# Substitutions in a minibinder against a DUF433 protein

The starting design is an 89-residue helical minibinder set against a DUF433 domain-containing protein from Planctomycetia. All structures and binding effects here come from computational prediction, not measurement.

Target sequence: MPGSVPSARERTAWFLGTPALWPAWPFLPLVRRSQRRLELGVMIDSRSLGLTGRSATVFLANLLALPATLNEFLALPRETFDSAEEVAGAGWCVD

Starting design: MRSLFEGLSAEDRADFRELHREYEALRERARREGASLEELREAEERIFDFLESRSGRRFSPEERERERRAIRREGLLGLFFHDLARRRR

Folding the sequences together gives this model.
Amino acid sequence: MPGSVPSARERTAWFLGTPALWPAWPFLPLVRRSQRRLELGVMIDSRSLGLTGRSATVFLANLLALPATLNEFLALPRETFDSAEEVAGAGWCVD
Amino acid sequence: MRSLFEGLSAEDRADFRELHREYEALRERARREGASLEELREAEERIFDFLESRSGRRFSPEERERERRAIRREGLLGLFFHDLARRRR
């Protein structure tokens, strides 16, 4: 029996921290279930794009229904975390 | 859905991050000191050439001019955002 199988949360945090594997890099769609709602989010690989201060930020957005402009997207509500572990800890999963 | 980088390997993405860093440094210098627009244009052409050669995406001259203006205004994130938005439609 393996002694250190990562949890789903740990696997998620690892994937969030490994943007080279993101299929739609520099964007990653996320989903979170809360009570009776399915919430949609989008992360950006902020470090690779020089967007300091936006690390571990989940924009409350649907990647399949983006606003018309980048500025509108960046103005959307968002949740800011200190780490990928905190993003996963808040219930965000890769969509 | 496909992004500009869907076909890029991890190594190609690393190479692109270096091009991006060089471009943003030059763009910042141009804003602050009025550096040569020719240098900026040359860096932009390297980015388009890289994307064409490594991702299979083609850029017509009209698309390059449009995306160049967007890149200068919004940085490379604008290029990725607009490409994704346009291809989805």

Binder helix 4 lays L77, F80, F81 and L84 across a hydrophobic surface around target F27. From helix 1, F16 meets target W25, R13 hydrogen-bonds to the backbone of target A20 and W22, and H20 to that of target S48. Each candidate is compared with the reference, the best design so far.

## R17L

Q: What does leucine do in place of this helix 1 arginine?

A: The candidate ranks about level with the reference. Leucine keeps the contact with target S48 and adds target W25, but binder F80 loses W25, so gains and losses may cancel.

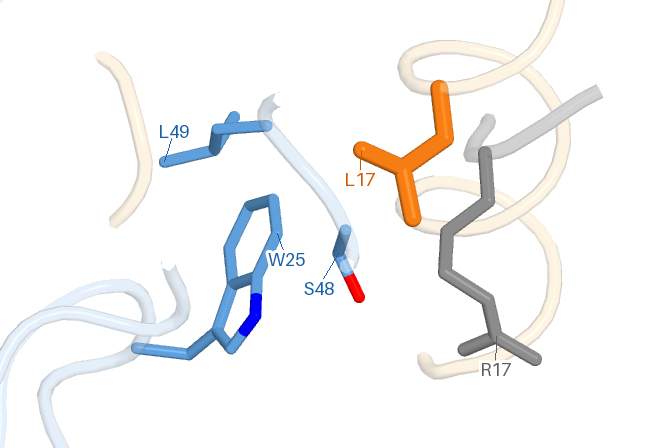
R17L near target W25, S48 and L49, with the old side chain gray, the new one orange and target residues blue. Only one of the repeated predictions is pictured each time, with dashes for its possible hydrogen bonds; the description keeps to bonds found in a majority of the models.

## F81L

Q: How does leucine compare with this helix 4 phenylalanine?

A: Predicted binding is essentially unchanged. Leucine retains target F27, L66 and F73 while giving up T69 and L70, apparently covering enough of the patch without a ring.

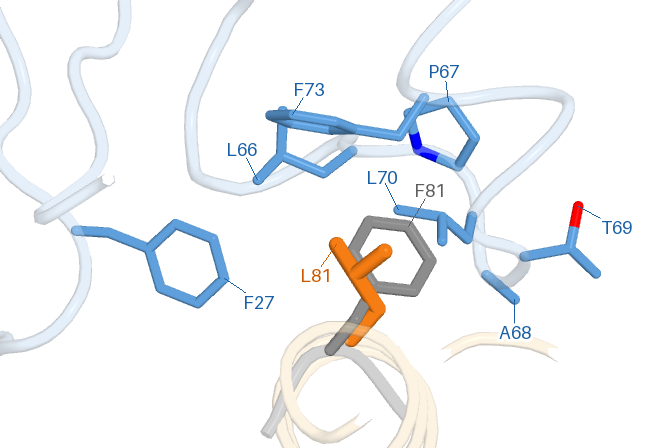
F81L among target F27, L66, T69, L70 and F73.

## H20M

Q: What follows from replacing this helix 1 histidine with methionine?

A: The substitution is computed to be neutral. Methionine loses the hydrogen bond to target S48 but lies against target W25, S48 and L49, suggesting that the bond is replaceable.

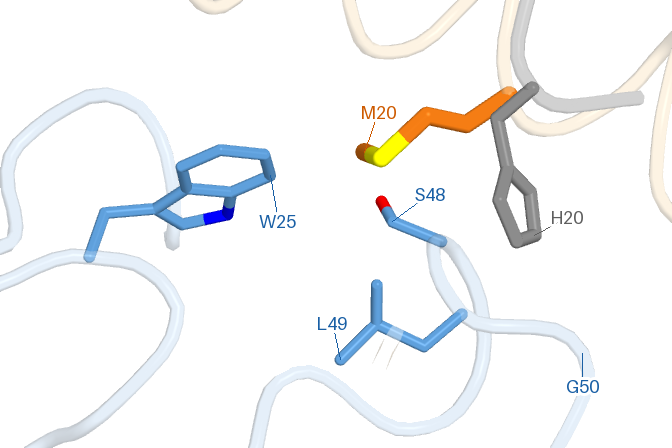
H20M beside target W25, S48 and L49.

## F5I+F81V

Q: What if phenylalanines in the opening loop and helix 4 become smaller, branched residues?

A: The pair comes out about even in the prediction. Binder position 5 shifts from target W25 and P26 to A24 and F27. Binder V81 keeps target F27, T69 and L70 but loses L66 and F73.

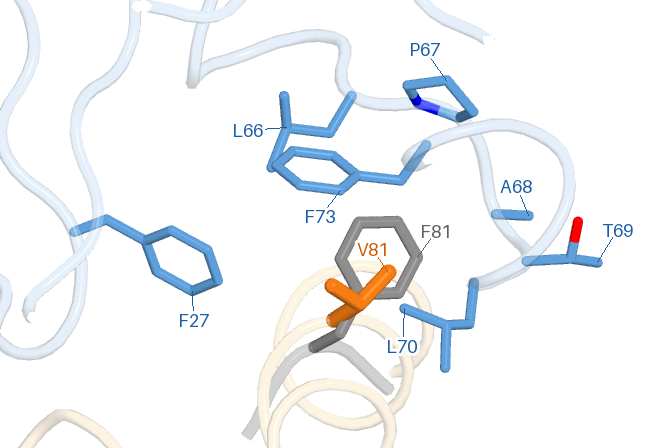
F81V among target F27, L66, T69, L70 and F73.

## M1I

Q: How does isoleucine fare as the binder's first residue?

A: The ranking hardly moves. Neither methionine nor isoleucine touches the target consistently.

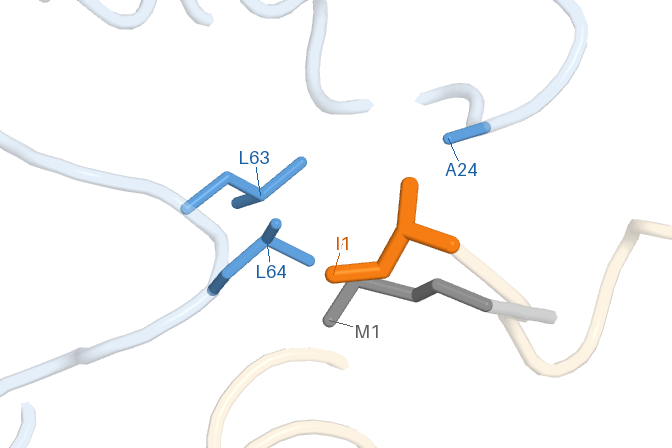
M1I with target A24, L63 and L64.

## F16Y

Q: What does adding a hydroxyl to this helix 1 ring do?

A: It is predicted to impair binding. Phenylalanine rests against target W25, where a hydroxyl might be buried without a partner. This candidate cannot be placed reliably on the target, so that reason is tentative.

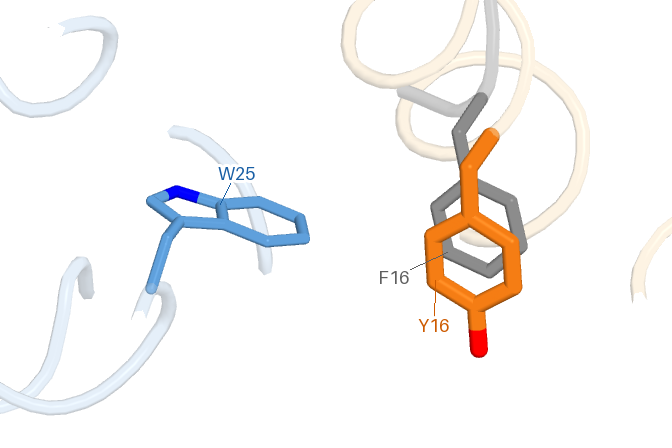
F16Y beside target W25.

## L77A

Q: What happens when this helix 4 leucine shrinks to alanine?

A: The candidate ranks far lower. Leucine sits among target F27, I44, L49 and L70, a hydrophobic space that a methyl group probably cannot fill. The new binding arrangement is uncertain.

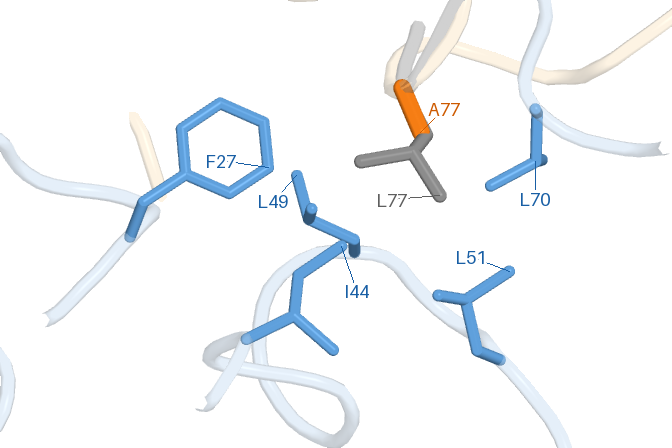
L77A among target F27, I44, L49 and L70.

## F5V

Q: How does valine fare in the binder's opening loop?

A: It makes little predicted difference. Valine trades target W25 and P26 for A24, hinting that the original ring offers little net benefit.

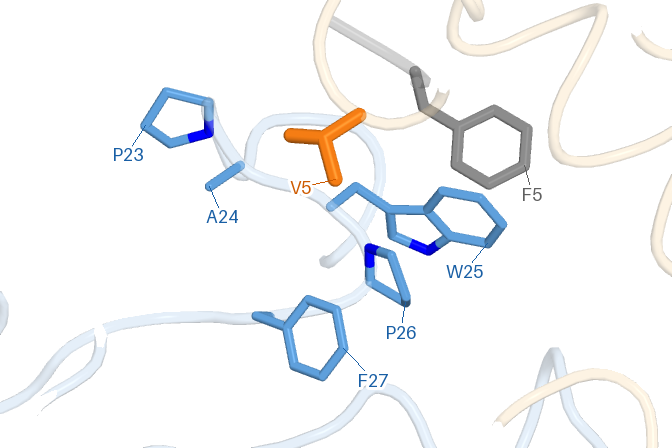
F5V near target A24, W25 and P26.

## F81V

Q: What does this helix 4 substitution do alone?

A: It comes out behind in the prediction, with no dependable placement on the target. Valine may be too short for the patch around target F27, L66 and F73. The contacts do not explain why it is tolerated alongside F5I.

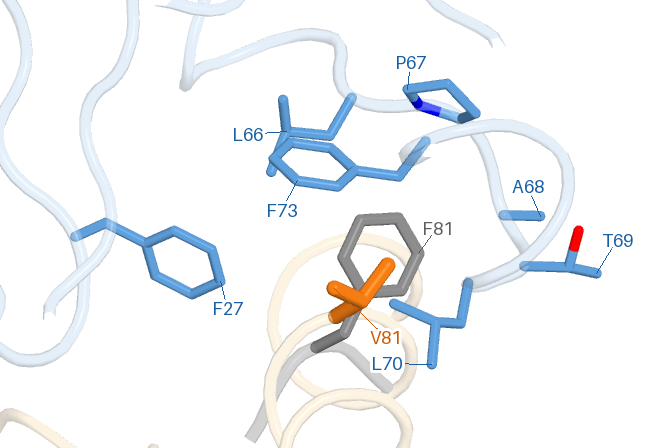
F81V with target F27, L66, L70 and F73.

## L77W

Q: What happens when this helix 4 leucine grows to tryptophan?

A: The substitution is computed to be strongly unfavorable, and the modelled pose is unreliable. Taken with L77A, this suggests that the pocket between target F27, I44, L49 and L70 selects for size as well as hydrophobicity.

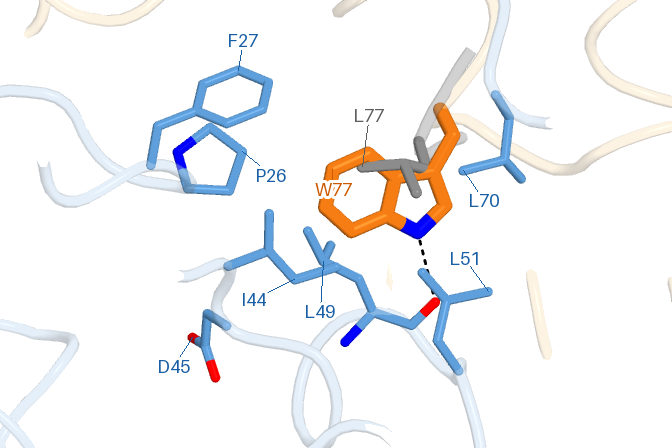
L77W among target F27, I44, L49 and L70.

## F5G

Q: What if this loop side chain is removed altogether?

A: The candidate ranks higher and replaces the starting design as the reference. Phenylalanine lay on target W25 and P26, whereas glycine only grazes W25. However, binder L8 now reaches target W25, and binder F16 reaches target L49. The extra room or flexibility may let L8 settle onto the ring.

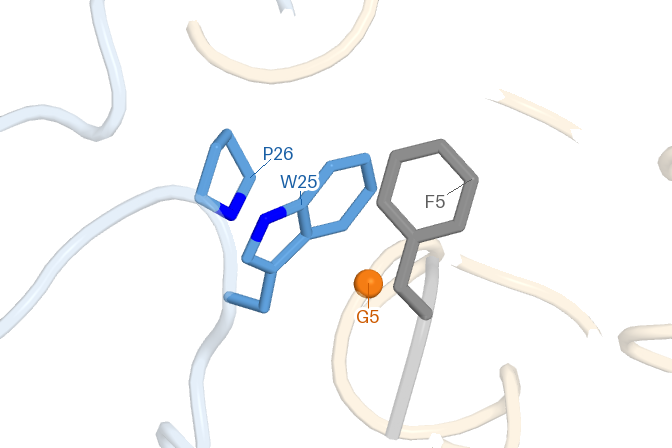
F5G beside target W25 and P26.

## F81Y+A85I

Q: How does helix 4 fare with an added hydroxyl and a larger aliphatic residue one turn along?

A: The pair is predicted to improve binding and joins F5G in the reference. Tyrosine keeps most of phenylalanine's contacts and hydrogen-bonds to the backbone of target P67. Isoleucine reaches target L66, where alanine had no lasting contact. Either substitution, or both, could be responsible.

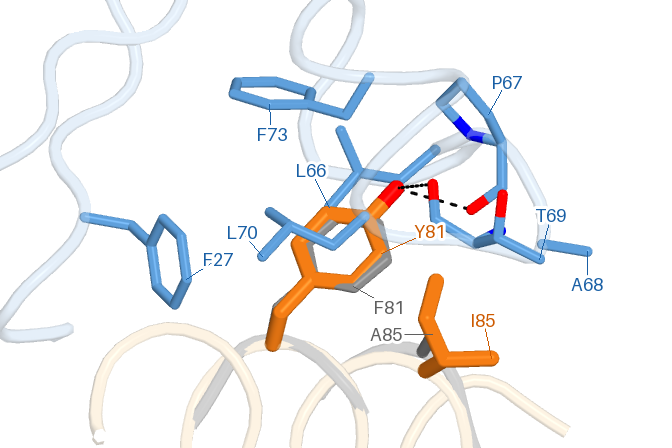
F81Y+A85I near target F27, L66, P67 and F73.

## G5W

Q: What does tryptophan do in place of the loop glycine?

A: It ranks lower. Tryptophan lies against target W25, which glycine only brushed, while binder L8 loses that contact. A bulky residue here seems to compete with L8.

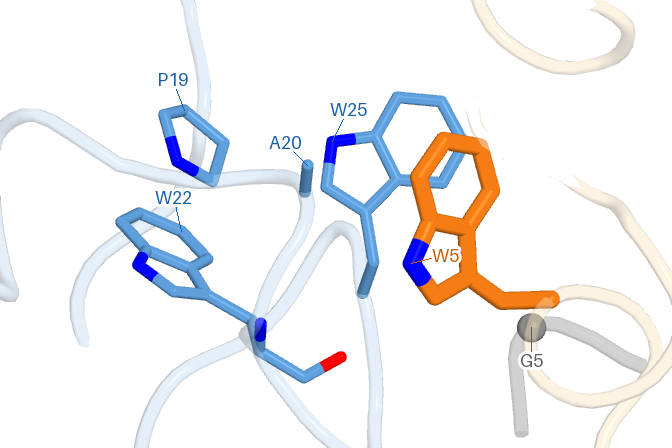
G5W near target P19, A20, W22 and W25.

## F80W

Q: How does a larger ring fare at this helix 4 position?

A: It is computed to be unfavorable. Tryptophan keeps target W25, P26 and F27 but loses L49. Binder L77 also loses target L51, and binder Y81 loses target L66, so the bulk may unsettle neighboring side chains despite new contacts elsewhere.

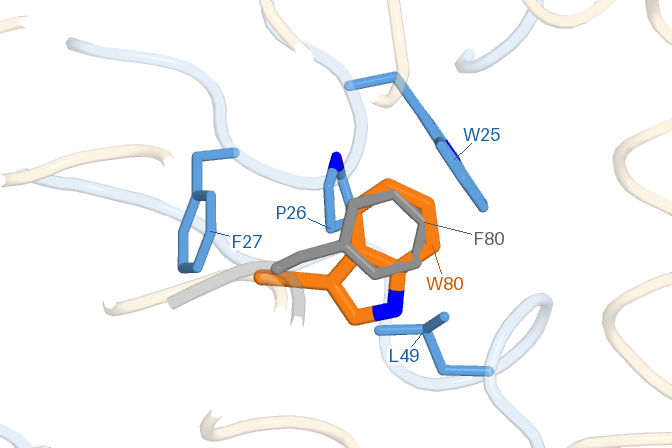
F80W among target W25, P26, F27 and L49.

## F16L+R17K

Q: What if adjacent helix 1 residues become leucine and lysine?

A: The candidate roughly ties with the reference and is not kept. Leucine still meets target W25. Lysine keeps target S48 and sheds arginine's close approach to the similarly positive target R47. Any relief may be offset by losses, including binder L8's contact with target W25.

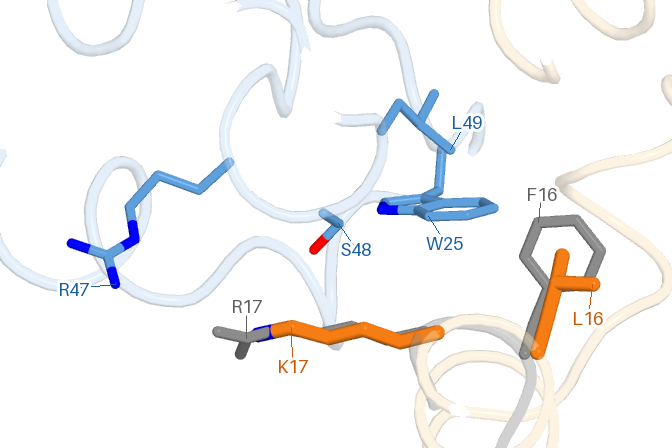
F16L+R17K near target W25, R47, S48 and L49.

## G5M+H82I

Q: What comes of methionine in the opening loop with isoleucine in helix 4?

A: The pair comes out far behind in the prediction. Methionine settles on target W25 and binder L8 loses it, echoing G5W. Isoleucine skims target A68, where histidine had no stable contact, and binder A10 and R13 lose packing against target A20. Neither substitution's share is isolated.

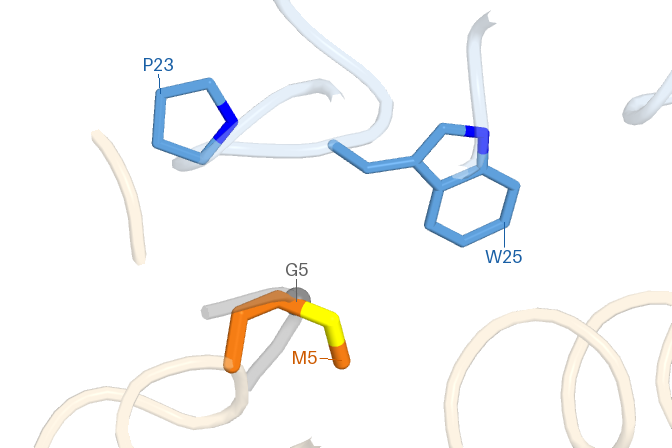
G5M beside target P23 and W25.

## L8Q

Q: What happens when this loop leucine becomes polar glutamine?

A: It is predicted to impair binding severely. Leucine's contact with target W25 disappears, and glutamine finds no steady partner. An amide is probably a poor match for that largely nonpolar ring.

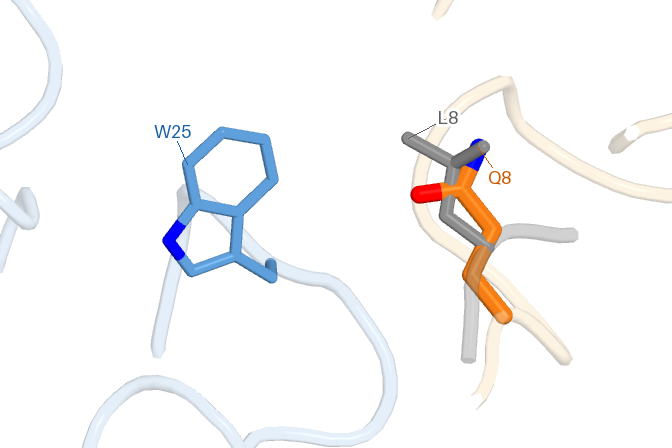
L8Q beside target W25.

## H20A

Q: What does trimming this helix 1 histidine to alanine do?

A: The candidate ranks far higher and becomes the reference. Alanine gives up the hydrogen bond to target S48 but keeps target L49. Binder E24 now meets target G50, and binder L76 meets target L49. Since methionine was neutral in the starting design, small size may be what matters, letting the surfaces draw closer.

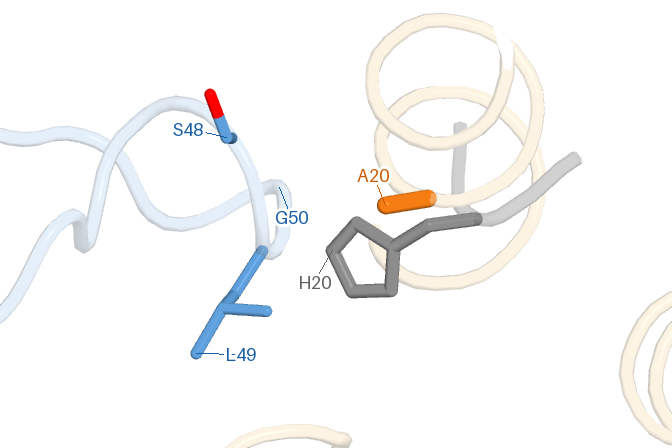
H20A beside target S48, L49 and G50.

## The final design

The best design carries F5G+H20A+F81Y+A85I and ranks far above the start, with a confidently predicted interface.

Final sequence: MRSLGEGLSAEDRADFRELAREYEALRERARREGASLEELREAEERIFDFLESRSGRRFSPEERERERRAIRREGLLGLFYHDLIRRRR

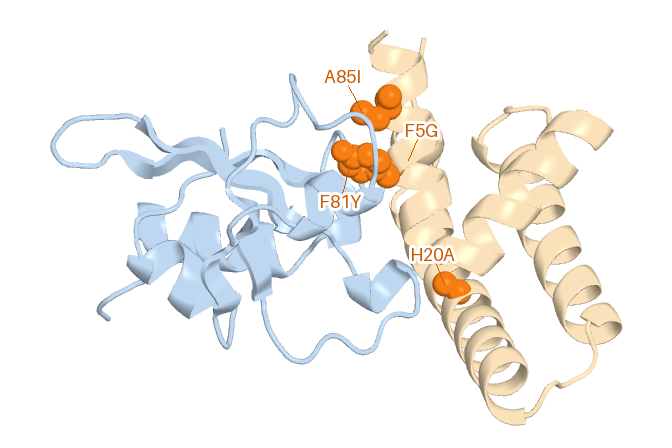
The final complex, with the target pale blue, the binder pale orange and side chains that differ from the start as orange spheres.

## What this target wants

The predictions favor a closely fitted hydrophobic face on binder helix 4, covering target F27, L49, L66 and L70. That means leucine at 77, phenylalanine at 80 and a sizable residue at 81, with Y81 plus I85 ranking best among those tried.

Around target W25, they favor binder L8 and F16, with glycine at 5 apparently making room. Beside target L49, they favor a small alanine at binder position 20, even at the cost of a hydrogen bond. Binder R13 and L84 stay in the interface but are untested.

In the binder, the predictions argue against much smaller or larger residues at 77, tryptophan at 80, valine alone at 81, tyrosine at 16, polar glutamine at 8 and bulk at 5.